Client: Which surface of the target does this minibinder cover?

Consultant: It covers a helical face of a metal-sensing transcriptional repressor from Bacillota, where leucine, methionine, valine and isoleucine side chains lie among charged ones. The structures and binding outcomes discussed here all come from computational prediction, not from measurement.

Client: Here is the target: MEEKIKHCPACHDSNDQESERLSHHSERTIRELINRMNRIEGQIRGIKGMIENHAYCDDVLNQIASAQAALNGVSKLLLEKHMKSCVLEQIQEGNDQVLDELVKTIYRMMK

And here is the 67-residue starting binder: GLSAAEREAAEKRRRIRILARWYAWLDDSPEIYRVFKLLLKKEAKLSSEEADRVLREAREAHRRANA

The two are predicted to dock like this:
């Protein structure tokens, strides 16, 4: 996987089109994230099947809640790794704009 | 309605609440503490001492709720 520290945080202060941004995570972290995502895919397929088979609403909602919790776990892992690596490194280099990006993400997720 | 000053104070309290809750949910590590301290100082204009208090209280409250 190509290592890419966040390219220029100030790139968002112009009319530039968003370019592809890549994160740097260890192969171990990527495997863990993919494994979690694979399990979530199975959960969603299961929920779809329950709906197709007219499962009780409460049973479907409980499975949805379980899938939401699993997605929250993926988000937690991503944020922790991002903060411990990219965010702190950028701050130490004087690139405070990474904080502006992070806070926008946090606020968006708390709607 | 609320005055402009009241809206600003309410938004400040909201930012603190959101950041403290996210901090407490994440890993209890010095790296994450440092990031959230900077966020509190920037987004809620807290002093270093005020930010330390917010983060310490949030972690303690989270630990009690999950003990």

What does V35F, in the binder's second helix, do?

Consultant: Predicted binding is reduced. The valine sits against the target's M83, V87 and L88. Phenylalanine keeps those and also reaches I91, L99 and L102, but its neighbours shift: binder I32 loses target K84, and binder L39 trades target L102 for V103. The ring probably crowds a site that valine already fills. The start remains the running best.

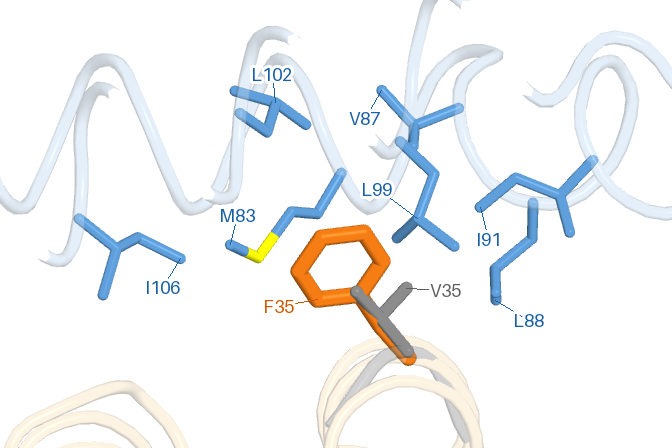
V35F is shown among target residues including M83, V87 and L88, with the old side chain gray, the new one orange and the target's residues blue. In every panel, a dashed line is a polar contact in that particular model; the text goes by what most predictions agree on, which may be fewer bonds.

Client: What about W25A, in the first helix?

Consultant: It leaves predicted binding unchanged. The tryptophan lies against target N72 and K76, with a backbone hydrogen bond to K76, whereas alanine only grazes K76. The large ring apparently contributes less than its size suggests.

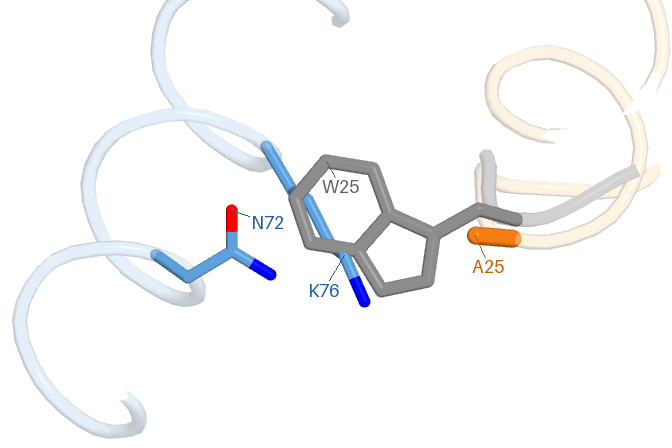
W25A is shown beside target N72 and K76.

Client: And W25E together with S29D, in the loop?

Consultant: Predicted binding is again unchanged. E25 forms a salt bridge with target K76, and D29 forms one with target K84, which the serine hardly reached. However, binder D27 loses its own bridge to K84, so the new charge pairing may partly just replace the old.

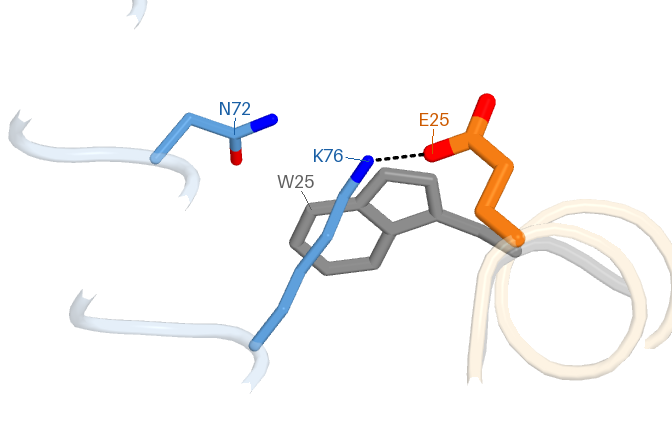
W25E is drawn with target N72 and K76.

Client: How does W25S fare?

Consultant: There is no real change in predicted binding. Serine still touches target K76, but gives up N72 and the backbone hydrogen bond. This position seems tolerant, and the running best keeps its tryptophan.

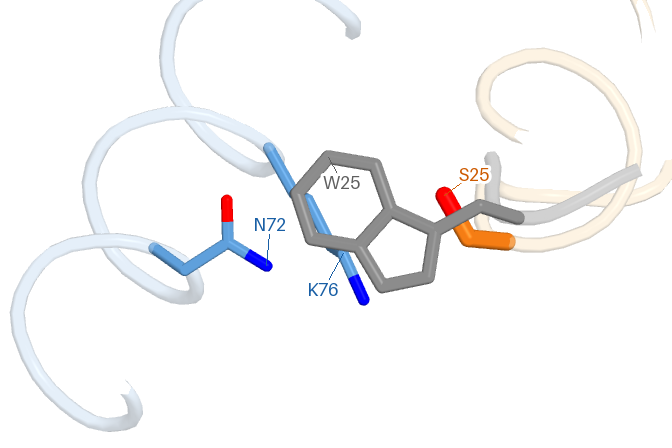
W25S appears next to target N72 and K76.

Client: What happens with K42R and E43H, both in the second helix?

Consultant: Predicted binding is improved, and this variant becomes the running best. Arginine keeps the lysine's contact with target L99 and its salt bridge to D100, and also reaches D96. At position 43, the glutamate held a negative charge close to that same D100. Histidine hydrogen-bonds to D100 instead and stays against target V103, though the hydrogen bond to target Y107 is lost. Binder L38 also gains target L99. Relief of charge repulsion is a plausible reason, but the mutations arrive together, so neither can take the credit alone.

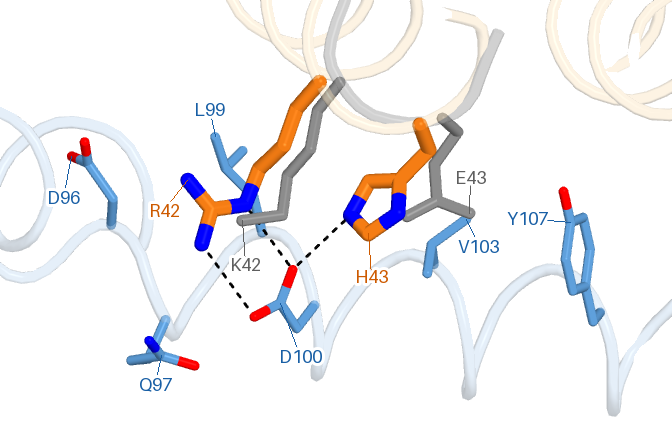
K42R and E43H are shown with target residues including D96, L99, D100, V103 and Y107.

Client: With that pair carried forward, what does W25T do?

Consultant: Predicted binding stays about the same. Threonine makes only glancing contact with target K76. Nearby, binder L19 gains target I106 and binder W22 gains K76, while binder L26 loses target M83. These small rearrangements may offset one another.

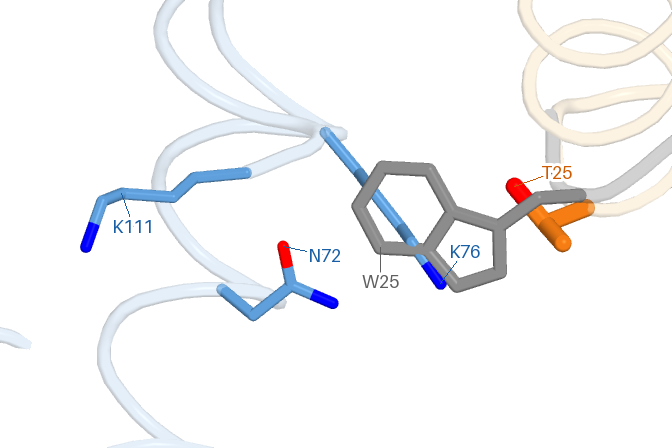
W25T is shown with target N72, K76 and K111.

Client: How about L26E in the loop, with F36L in the second helix?

Consultant: That pair reduces predicted binding. L26 rested against target K76, E80 and M83; glutamate keeps only M83 and brings a negative charge close to E80. F36 touched target M83 and I106, while the smaller leucine scarcely reaches M83. Binder D27 also loses its contact with E80, including a backbone hydrogen bond. Repulsion and lost hydrophobic packing could both contribute, and this variant cannot separate them.

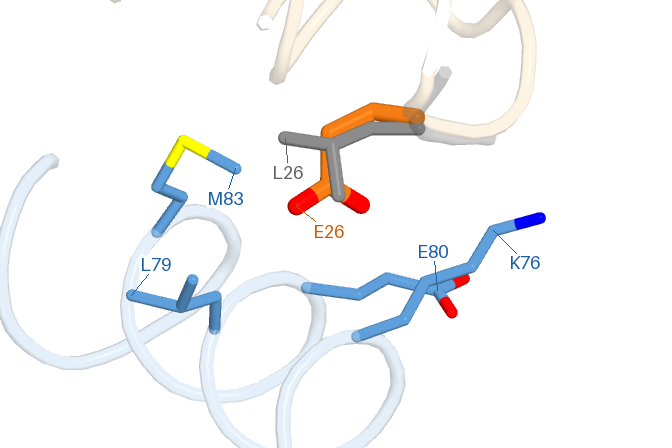
L26E is drawn among target K76, L79, E80 and M83.

Client: What does I18T do in the first helix?

Consultant: Predicted binding is unchanged. Threonine meets target Y107 and M110 just as isoleucine did. Both side chains branch close to the backbone, which may let the more polar one fill the same role.

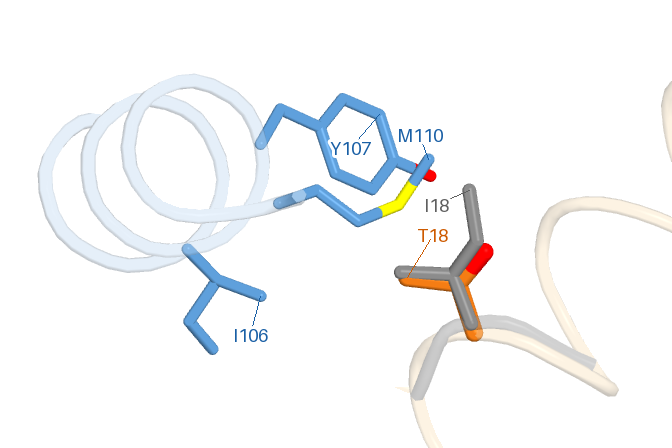
I18T is shown with target I106, Y107 and M110.

Client: And I32W, in the second helix?

Consultant: Predicted binding is greatly reduced. The isoleucine fits against target E80, M83 and K84. With tryptophan, the binder cannot be placed reliably on the target, so there are no new contacts to interpret. The likely inference is that this spot has no room for so large a ring.

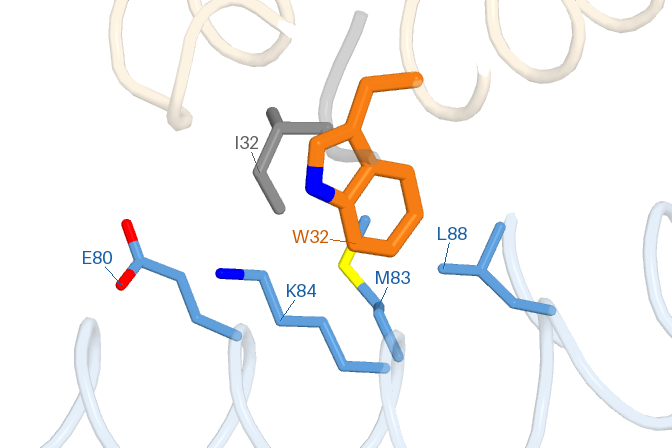
I32W is drawn with target E80, M83, K84 and L88.

Client: What comes of R21E, in the first helix?

Consultant: The charge reversal leaves predicted binding where it was. Neither arginine nor glutamate holds a consistent contact with the target in this comparison, which probably explains the indifference.

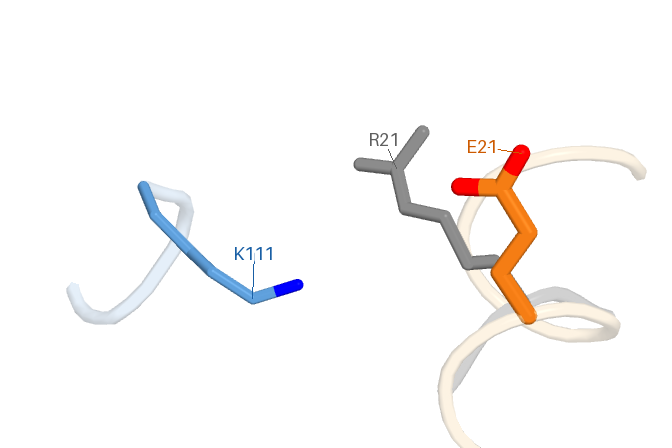
R21E is shown with target K111.

Client: What about H43F?

Consultant: Predicted binding holds level. Phenylalanine loses the hydrogen bond to target D100 but lies against L99, D100 and V103, while binder R42 lets go of target D96. The hydrogen bond therefore looks replaceable, and what matters here may be simply having no negative charge beside D100. Histidine stays in the running best.

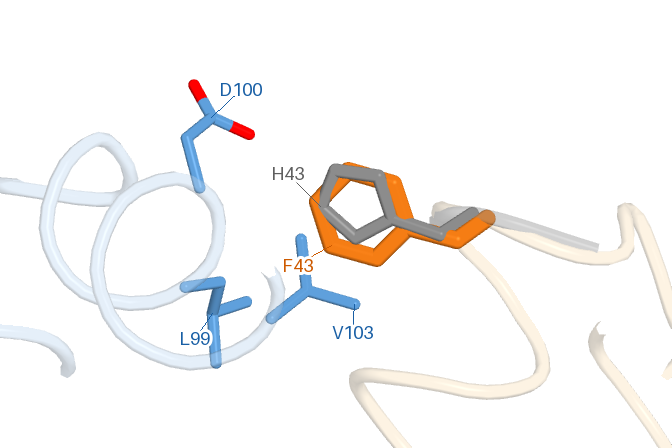
H43F appears beside target L99, D100 and V103.

Client: How does W22M, in the first helix, turn out?

Consultant: It improves predicted binding, and joins R42 and H43 in the running best. Methionine touches the same target residues as tryptophan: L79, I106, M109 and M110. Elsewhere, binder L19 gains target I106 and binder W25 gains target M109, although that L19 contact also appeared in variants that did not improve. The contacts alone do not settle the reason. A slim, flexible side chain may fit this hydrophobic patch better than a rigid ring and let its neighbours settle closer.

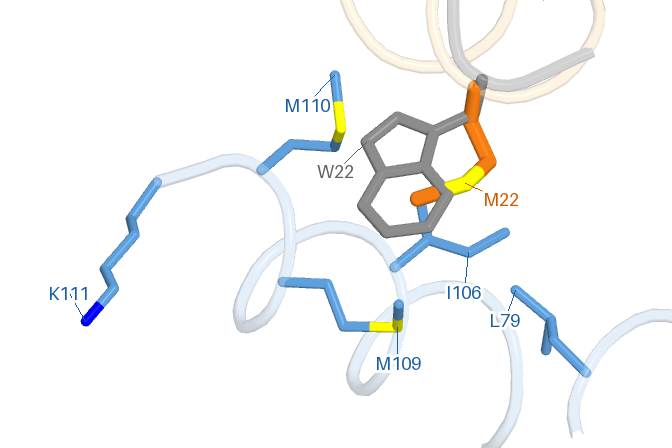
W22M is shown among target residues including L79, I106, M109 and M110.

Client: On that background, what does R15A do?

Consultant: No difference to speak of appears in predicted binding. This first-helix arginine leans on target Y107, which alanine only brushes, so the contact seems peripheral.

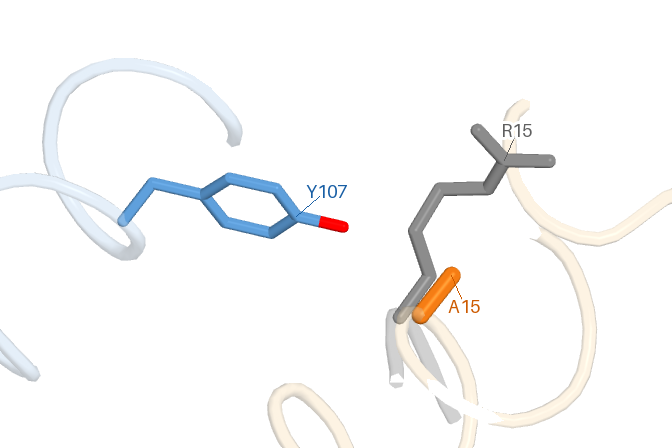
R15A is drawn beside target Y107.

Client: And L38A, in the second helix?

Consultant: Predicted binding is unchanged here too. Leucine spans target I91 and L99, and alanine retains only L99. Reaching I91 from this position is apparently dispensable, though the running best keeps the leucine.

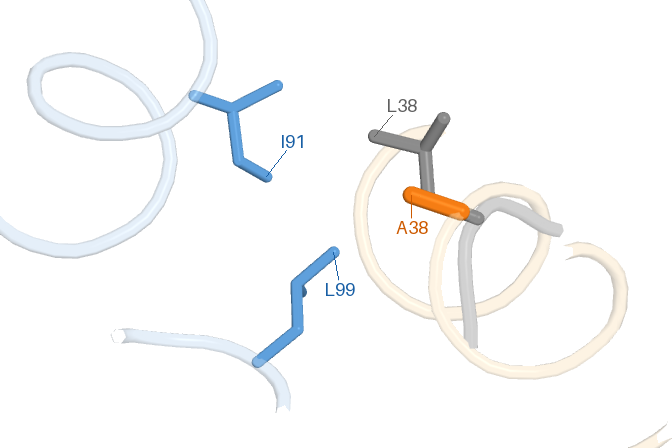
L38A is shown with target I91 and L99.

Client: What is the result for V35Y?

Consultant: There is a large reduction in predicted binding. Valine touched target M83, V87 and L88, whereas tyrosine lies against K84 and L88, leaving M83 and V87 behind. Binder D27 loses its salt bridge to K84 and sits near the like charge of target E80. Binder L19 and E31 also lose target I106 and L88, respectively. Both aromatic replacements at position 35 do worse than valine, which suggests a size limit, and the cost of burying a hydroxyl may add to the trouble for tyrosine.

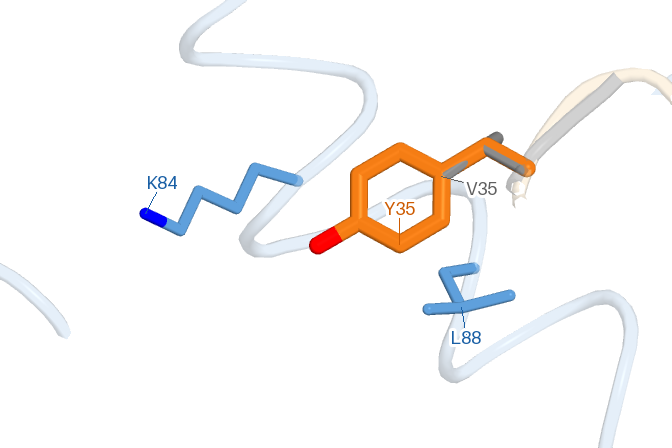
V35Y is shown with target K84 and L88, with the old binder laid onto the new pose.

Client: What about E31I with L38M, both in the second helix?

Consultant: Together they reduce predicted binding. Isoleucine keeps the glutamate's contacts with target K84 and L88, but removes a negative charge near that lysine. Methionine keeps target I91 and loses L99. Once more, binder D27 loses its bridge to K84 and lies close to target E80. Disturbed charge pairing around K84 is a possible cause, but neither mutation is isolated.

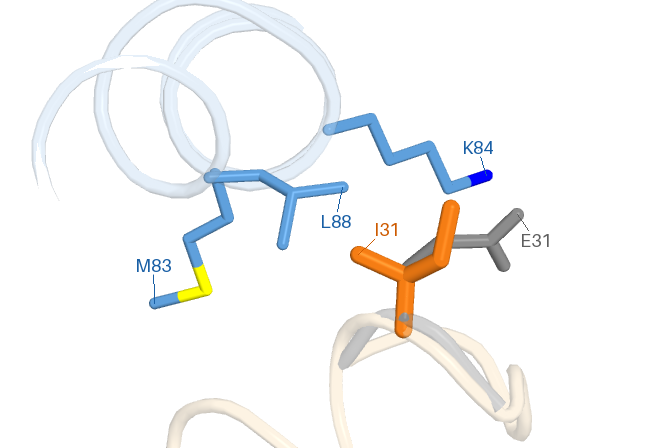
E31I is drawn with target M83, K84 and L88.

Client: How does I18T behave now that the binder has M22?

Consultant: As before, predicted binding is unchanged. Threonine preserves the contacts with target Y107 and M110, so the tolerance holds with either residue at position 22. The running best retains isoleucine.

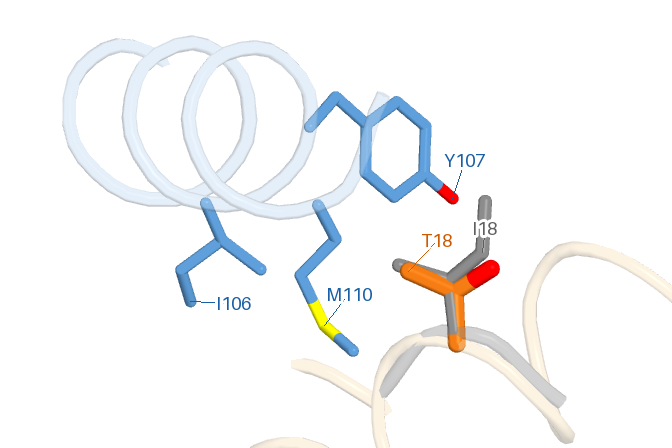
I18T appears with target I106, Y107 and M110.

Client: And R34A, in the second helix?

Consultant: Predicted binding remains much the same. Arginine touches target L88, and alanine has no lasting contact with the target. Binder E31 and V35 also cover L88, which may make the arginine redundant.

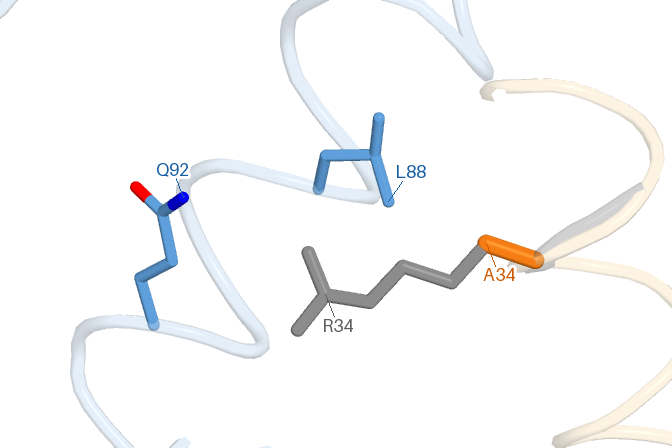
R34A is shown with target L88 and Q92.

Client: Which design is best overall?

Consultant: It is the variant carrying W22M, K42R and E43H. Its predicted binding is greatly improved over the start, and its interface is modelled with confidence.

Its sequence is: GLSAAEREAAEKRRRIRILARMYAWLDDSPEIYRVFKLLLKRHAKLSSEEADRVLREAREAHRRANA

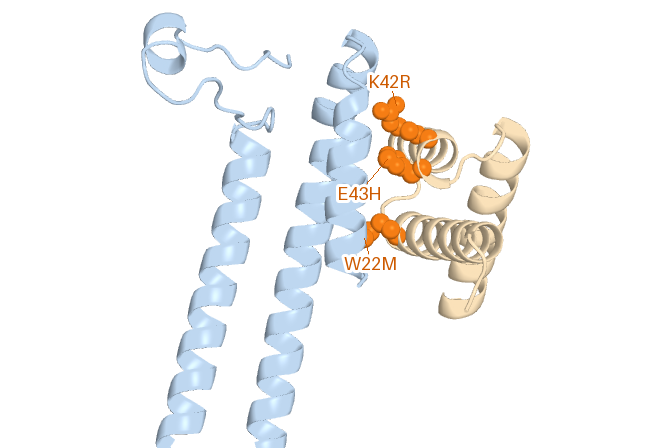
The whole final complex is shown with the target pale blue, the binder pale orange and the side chains that differ from the start as orange spheres.

Client: So what does this target want from a binder?

Consultant: The predictions favor hydrophobic side chains sized to the surface. Binder I32 and V35 sit on the target helix bearing M83, and compact, branched residues suit them, while the aromatic replacements tried there reduce predicted binding. At binder position 22, methionine is favored over tryptophan against target L79, I106, M109 and M110. Binder L26 and F36 also surround M83 and are worth keeping, though the evidence concerns them only as a pair.

Around that core, the predictions favor matching the target's charges. That means arginine at binder position 42 with histidine or phenylalanine at 43, facing target D100, and an acidic partner such as binder D27 for target K84. Acidic side chains at binder positions 26 and 43, close to target E80 and D100, look best avoided, although both clues come from paired mutations. Binder positions 15, 18, 21, 25, 34 and 38 accept the single mutations tried with little predicted effect, so they appear to offer the most freedom.